The target was large ribosomal subunit protein uL29 from the Parcubacteria group: MDFQDISKKSKEDLQTLLSEQREELRELRFKLAANQLKSVRKVRVARNTIARIQTRLKQMQSEETTTA

The starting binder was a nanobody, numbered here sequentially along its chain: QVQLQESGGGLVQAGGSLRLSCAASGHSVSRYAFGWFRQAPGKEREFVGAILRRSGFTSYADSVKDRFTISRDNAKNTVYLEMNNLKPEDTAVYYCAADELAPGGEYRPEDYDYWGQGTQVTVSS

In silico complex, binder last:
Amino acid sequence: MDFQDISKKSKEDLQTLLSEQREELRELRFKLAANQLKSVRKVRVARNTIARIQTRLKQMQSEETTTA
Amino acid sequence: QVQLQESGGGLVQAGGSLRLSCAASGHSVSRYAFGWFRQAPGKEREFVGAILRRSGFTSYADSVKDRFTISRDNAKNTVYLEMNNLKPEDTAVYYCAADELAPGGEYRPEDYDYWGQGTQVTVSS
Repeated sequence: MDFQDISKKSKEDLQTLLSEQREELRELRFKLAANQLKSVRKVRVARNTIARIQTRLKQMQSEETTTA
Repeated sequence: QVQLQESGGGLVQAGGSLRLSCAASGHSVSRYAFGWFRQAPGKEREFVGAILRRSGFTSYADSVKDRFTISRDNAKNTVYLEMNNLKPEDTAVYYCAADELAPGGEYRPEDYDYWGQGTQVTVSS
């Protein structure tokens, strides 16, 4: 999920995506702990995507506060 | 194990449209994230688009953004790639790929364990 995709999403869509990525990360970590994960890179990708969504949500909250 | 079969490729004039199908068997498409990749002769397989497992959110390569659309039909157990305003540079073998855990953000062929055999799309100028 690149930055432009994230910047265009509504708050509700970002929260849905965040929840999904958090569940994916949990499953990835479970497989990693069981030595069943072929691509450790997926863990980093999930963490990075979660961070980008959280940053965008904070920006949106800031925009609301500034205009109020 | 899920098995994937692409169909719907063919010859089309520039500016035309095609819809590719990726029929899944063995398991429900709802269990997987899907990616579409393509490979032109002499080039490496490149990312086209992806659809996430739970949300169904999609992402696309910049070269196909706004022209291609991915959808999933759970009742038909099929994932689609609708291609509009086709260009000669879209000529390639198109592959459907699936994985249970393919997080959004970066999309590489090695992230997907299950692959179809590919379908040829040829766009004449």

The site was mostly helical. On the target, an acidic stretch of Glu20, Glu23, Glu24 and Glu27 faced the binder's CDR2. CDR3 reached across the nonpolar Leu28, Val45 and Ala46 to the basic Arg41 and Lys42. All structures and binding effects described here were inferred by computation, not observed. Each step edited the baseline, the best design up to that point.

The first step changed the binder's Leu52 to Arg and Arg54 to Trp in CDR2, and Pro103 to Asn and Gly104 to Ser in CDR3. Leu52 had rested on the target's Glu20, and Arg54 had formed salt bridges with Glu23 and Glu27. Pro103 had nestled among Leu28, Lys42, Val45 and Ala46, while the Gly104 backbone hydrogen-bonded to Gln21 and Thr49. The variant underperformed in silico. Arg52 gained salt bridges, but Trp54 offered only packing in place of charge pairing, and both new CDR3 residues scarcely reached the target. The loosened CDR3 may have outweighed the gain.

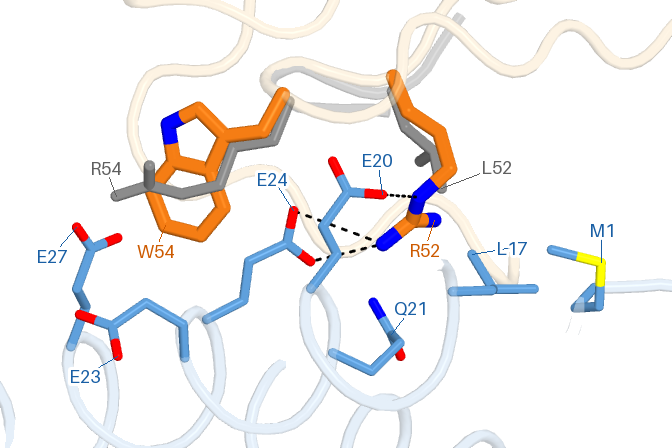
Arg54 to Trp and Leu52 to Arg near the target's Glu20, Glu23, Glu24 and Glu27, with old side chains in gray, new ones in orange and target residues in blue. Dashes in these pictures mark polar contacts in a single prediction; only those that persist from model to model count as bonds in the text.

The second step took Ser55 to Phe, Pro103 to Phe, Gly104 to His and Asp111 to Ser. Besides the contacts of Pro103 and Gly104, this involved Ser55's hydrogen bonds to the target's Glu20 and Asp111's salt bridge to Arg41. The calculation strongly disfavored the combination and could not place the binder reliably. Crowding by the new rings and loss of the charge pair were both plausible causes.

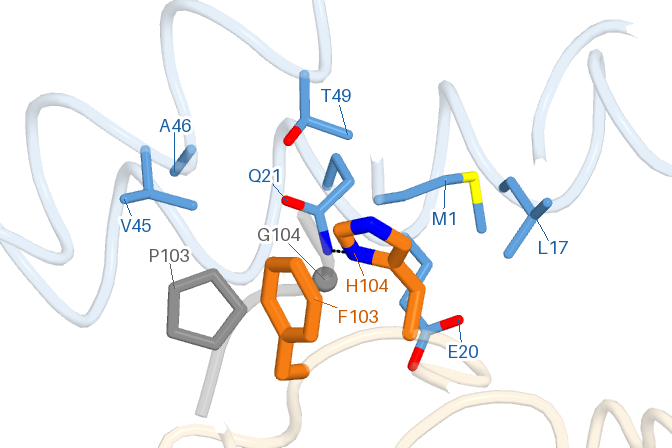
Pro103 to Phe and Gly104 to His, with the target's Gln21, Val45, Ala46 and Thr49.

Next came Ser59 to Lys in CDR2 and Leu101 to Lys in CDR3. Ser59 had only grazed the target's Met1 and Asp5, whereas Leu101 had lain against Glu27, Leu28 and Lys31. This pair underperformed badly, again without a dependable binding geometry. Lys101 might have been repelled by the target's Lys31 and Lys42, although its effect could not be separated from that of Lys59.

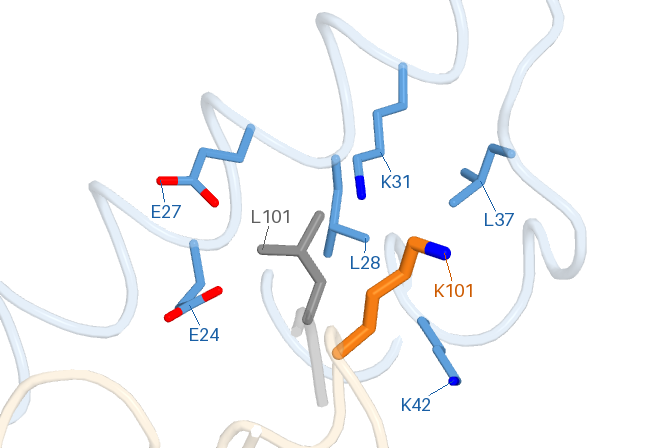
Leu101 to Lys beside the target's Glu27, Leu28, Lys31 and Lys42.

The fourth step was a single edit, Gly104 to Met, at a residue that had met the target's Gln21 and Thr49 through its backbone. The calculation was essentially indifferent, and the baseline stood. Methionine kept those hydrogen bonds and added packing against Met1, Leu17 and Thr49. The cost of immobilizing a long, flexible side chain may have offset the extra contact.

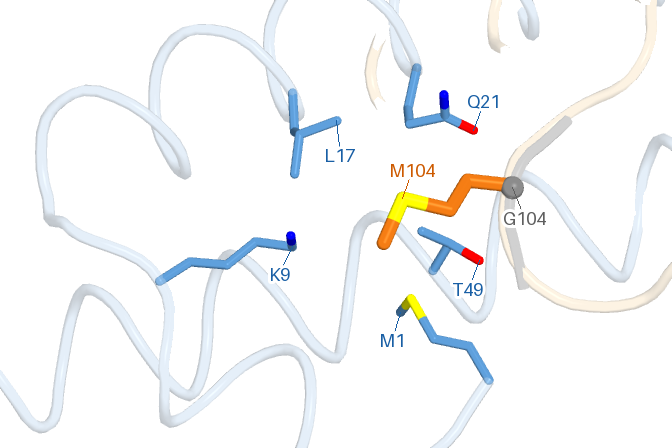
Gly104 to Met among the target's Met1, Leu17, Gln21 and Thr49.

The fifth step changed the same backbone-bonded residue, Gly104 to Ala. This design outperformed the baseline in silico and replaced it. The bonds to Gln21 and Thr49 persisted, and the backbone of the binder's Ala102 gained one to the target's Glu24. Alanine restricts a backbone more than glycine does and, unlike methionine, has no flexible side chain to order, so it may have steadied the loop at little cost.

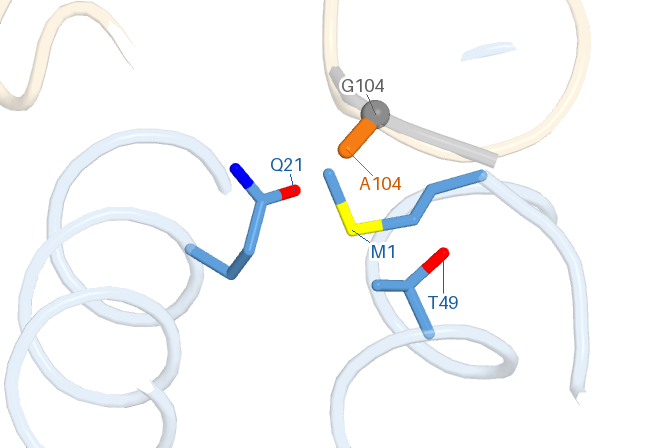
Gly104 to Ala near the target's Met1, Gln21 and Thr49.

The sixth step combined Leu101 to Asn with Tyr112 to Phe, both in CDR3. Leu101 had packed against the target's Glu27, Leu28 and Lys31, while Tyr112 had no persistent contact. The calculation favored the pair, and both were carried forward. Asn101 still touched Leu28 and kept the backbone bond to Lys42, but now also hydrogen-bonded to Glu24, Glu27 and Lys31. An amide both donates and accepts hydrogen bonds, which suits such mixed charges. Phe112 stayed clear of the target, though an indirect contribution could not be excluded.

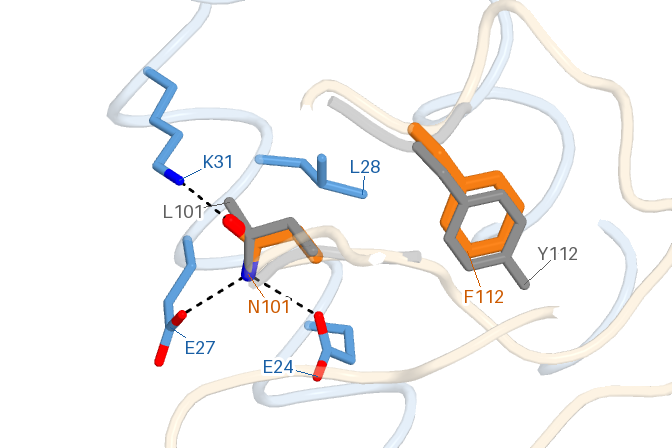
Leu101 to Asn and Tyr112 to Phe, with the target's Glu24, Glu27, Leu28 and Lys31.

The seventh step changed Pro103 to Tyr, replacing the ring that sat among the target's Leu28, Lys42, Val45 and Ala46. The design underperformed by a wide margin. Tyrosine retained most of that packing and hydrogen-bonded to Arg41, but lost Leu28. Proline's compact shape and its constraint on the backbone probably mattered more than an added polar bond.

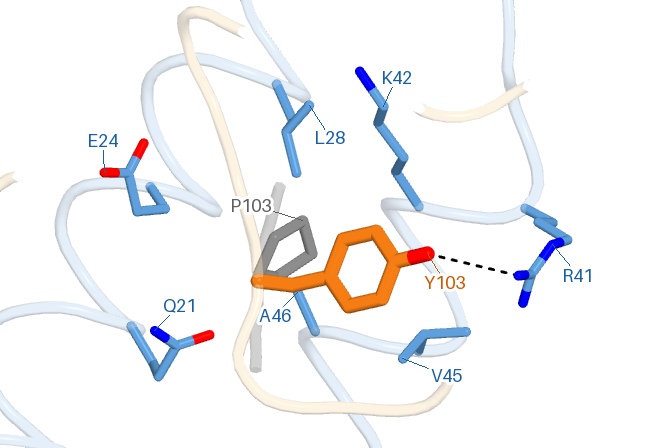
Pro103 to Tyr among the target's Leu28, Arg41, Lys42, Val45 and Ala46.

In the eighth step, the edits were Asn101 to Ile and Pro103 to Glu, involving the amide bonded to Glu24, Glu27 and Lys31 and the proline on the nonpolar patch. The result was heavily disfavored. Ile101 merely leaned on the target's Leu28 and Lys31, and Glu103 touched only Lys42, without a salt bridge. The polarity of each side chain seemed mismatched to its surroundings.

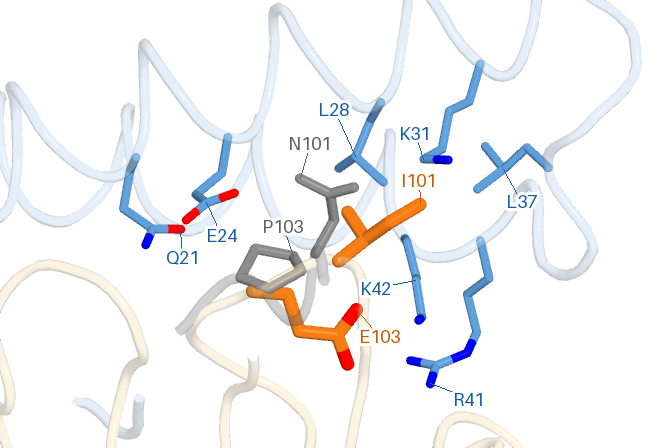
Asn101 to Ile and Pro103 to Glu near the target's Glu24, Leu28, Lys31 and Lys42.

The ninth step brought Arg53 to Glu, Phe57 to Leu, Asn101 to Leu and Asp111 to Ser. Arg53 had paired with the target's Glu24 and Glu27, and Phe57 had covered Asp13, Thr16 and Leu17. Asn101 had supplied its hydrogen bonds, and Asp111 had engaged Ser39, Arg41 and Lys42. The variant severely underperformed, and no trustworthy complex emerged. Placing an acid opposite the target's glutamates was one likely problem among several.

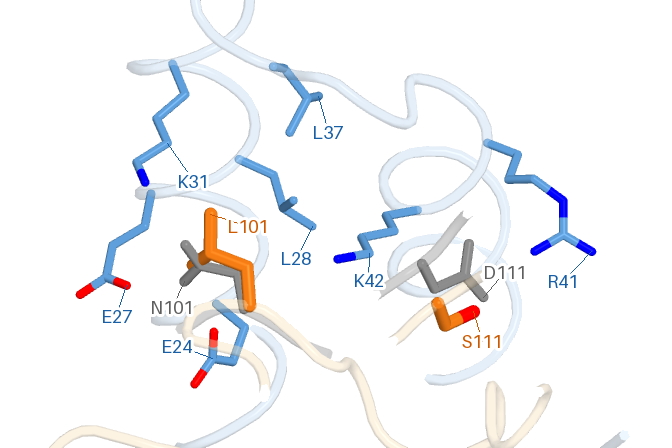
Asn101 to Leu and Asp111 to Ser, with the target's Glu24, Glu27, Lys31, Arg41 and Lys42.

The tenth step changed Arg53 to Leu and Ser59 to Ala. The arginine had bridged Glu24 and Glu27, and the serine by then rested on the target's Met1. The calculation strongly disfavored these edits. Leu53 made no lasting contact, Ala59 only brushed Asp2, and the neighboring binder residue Arg54 lost its salt bridge to Glu27. Weaker charge pairing along the acidic stretch was the likelier explanation, though neither edit was tested alone.

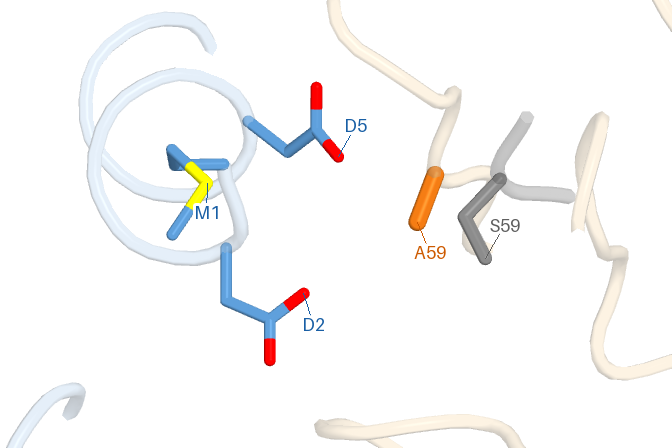
Ser59 to Ala beside the target's Met1, Asp2 and Asp5.

The eleventh step took Tyr107 to Pro, at a CDR3 position that had barely reached the target's Met1. It underperformed in silico. Pro107 only skimmed Arg41, and although new backbone bonds appeared nearby, Asn101 lost its bond to Lys42 and Pro103 lost Leu28 and Ala46. Proline probably reshaped the loop, showing how a peripheral residue could affect central contacts.

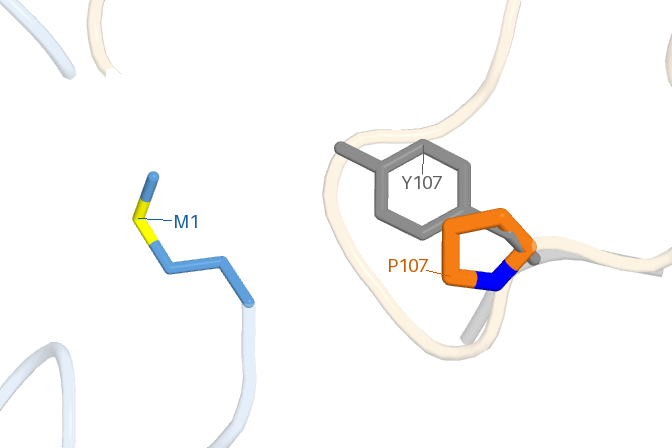
Tyr107 to Pro near the target's Met1.

The twelfth step combined Val29 to Ile in CDR1 with Arg54 to Leu, Asn101 to Ile and Ala104 to Gly. Val29 had no stable contact, Arg54 had paired with Glu23, Glu24 and Glu27, Asn101 had held its polar network, and Ala104 had touched the target's Met1. The set was disfavored. Leu54 kept only Glu20, Ile101 traded side-chain hydrogen bonds for packing, and Gly104 left Met1. Any of these losses could have contributed.

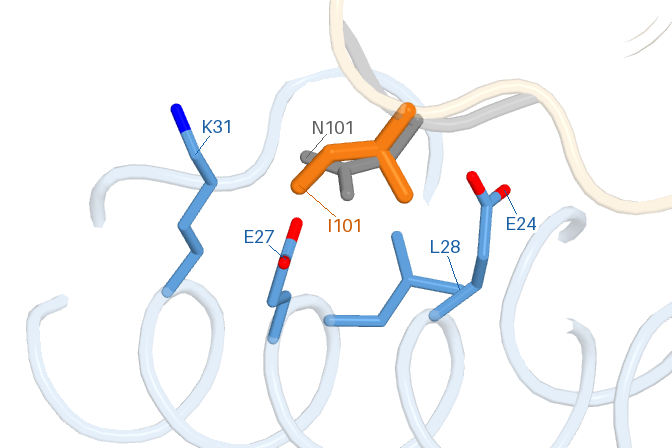
Asn101 to Ile against the target's Glu24, Glu27, Leu28 and Lys31.

The thirteenth step changed Arg54 to Tyr, Phe57 to Met, Ala102 to Tyr and Arg108 to Lys. Arg54 had bridged the target's glutamates, Phe57 had covered Asp13, Thr16 and Leu17, Ala102 had grazed Glu24 and Lys42, and Arg108 had lain against the like-charged Arg41. This design also underperformed. Met57 and Lys108 preserved their packing and Tyr102 bonded to Arg41, but Tyr54 offered a hydrogen bond to Glu27 in place of salt bridges. Losing that charge, along with Asp111's backbone bond to Lys42, may have been responsible.

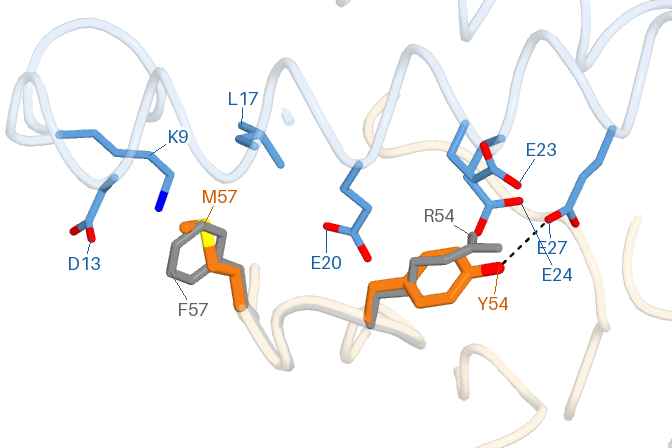
Arg54 to Tyr and Phe57 to Met, with the target's Asp13, Leu17, Glu20, Glu23, Glu24 and Glu27.

The fourteenth step paired Ala104 to Gly with Glu110 to Asp. Ala104 had touched the target's Met1, and Glu110 had lightly met Ser39 and Arg41. The calculation disfavored the pair. Gly104 kept its backbone bonds but lost Met1, and the shorter Asp110 only brushed Ser39. This agreed with the earlier preference for alanine, although Asp110 may have shared the blame.

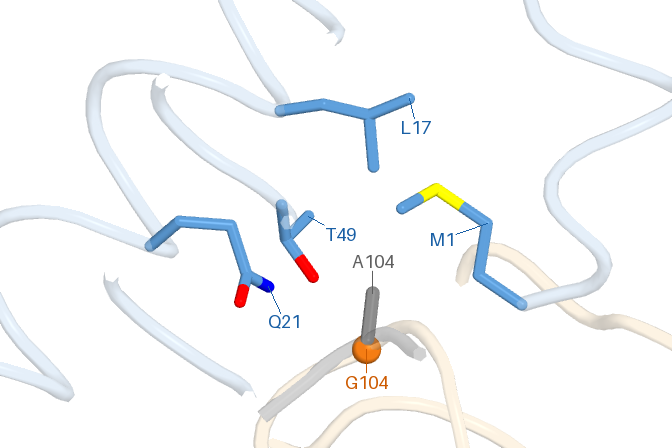
Ala104 to Gly near the target's Met1, Gln21 and Thr49.

The fifteenth step made Val29 to Ile, Ser55 to His, Ala102 to Ile and Arg108 to Glu. Val29 had stood clear of the target, Ser55 had hydrogen-bonded to Glu20, Ala102 had grazed Glu24 and Lys42, and Arg108 had sat against Arg41. The variant outperformed the baseline, and all four edits were retained. His55 kept the backbone bond to Glu20 and added packing on Thr16, while the isoleucines added no firm contact. Glu108 lay against Arg41 without the former like-charge pairing. Relief of repulsion and the new packing were plausible reasons, despite Glu106 losing its salt bridge to Arg41, but no edit was isolated.

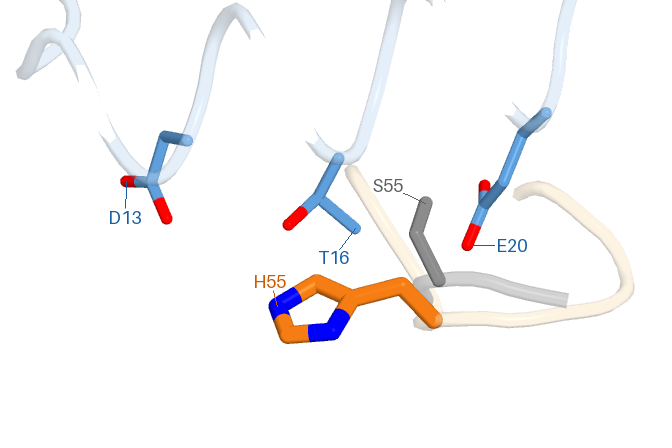
Ser55 to His beside the target's Asp13, Thr16 and Glu20.

The sixteenth step changed Asn101 to Tyr, replacing the amide bonded to the target's Glu24, Glu27 and Lys31. The edit was disfavored. Tyrosine packed against Glu27, Leu28 and Lys31 and kept the backbone bond to Lys42, but the side-chain hydrogen bonds vanished, as did the salt bridge from the binder's Glu100 to Lys31. A small amide apparently fitted this polar cluster better than a large phenol.

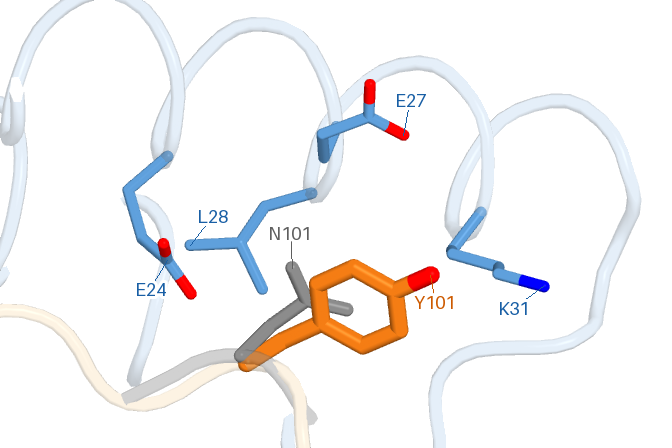
Asn101 to Tyr against the target's Glu24, Glu27, Leu28 and Lys31.

The best design was therefore that of the fifteenth step, which far outperformed the start in silico and had a confidently modelled interface. It carried Val29 to Ile, Ser55 to His, Leu101 to Asn, Ala102 to Ile, Gly104 to Ala, Arg108 to Glu and Tyr112 to Phe.

Its sequence was: QVQLQESGGGLVQAGGSLRLSCAASGHSISRYAFGWFRQAPGKEREFVGAILRRHGFTSYADSVKDRFTISRDNAKNTVYLEMNNLKPEDTAVYYCAADENIPAGEYEPEDFDYWGQGTQVTVSS

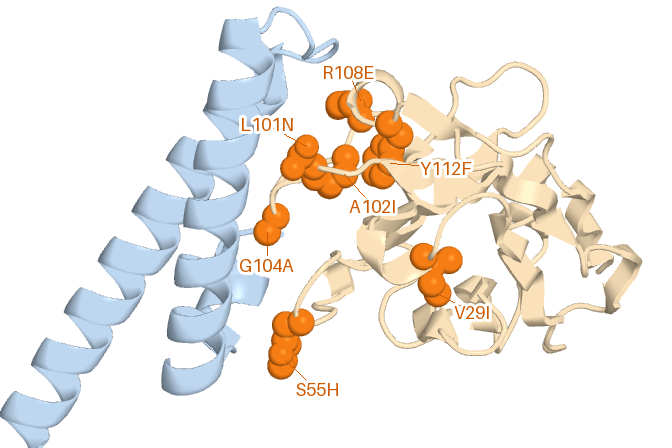
The whole final complex, with the target in pale blue, the binder in pale orange and side chains that differ from the start as orange spheres.

For this target, the predictions favored a binder that matched each region in kind. Arginines at binder positions 53 and 54 faced the target's Glu24 and Glu27, while acids at 99, 100, 110 and 111 met its Lys31, Arg41 and Lys42. His55 and Phe57 covered the helix around Thr16, and Glu108 avoided a like charge beside Arg41, although these preferences rested on combined edits. The clearest preferences lay in CDR3: a small amide at 101, proline at 103 on the nonpolar patch, and alanine at 104 with its backbone bonded to Gln21 and Thr49. The predictions disfavored designs that removed the CDR2 arginines, put bulky or charged side chains at 101 or 103, or placed proline at 107. Extra packing alone did not ensure better predicted binding.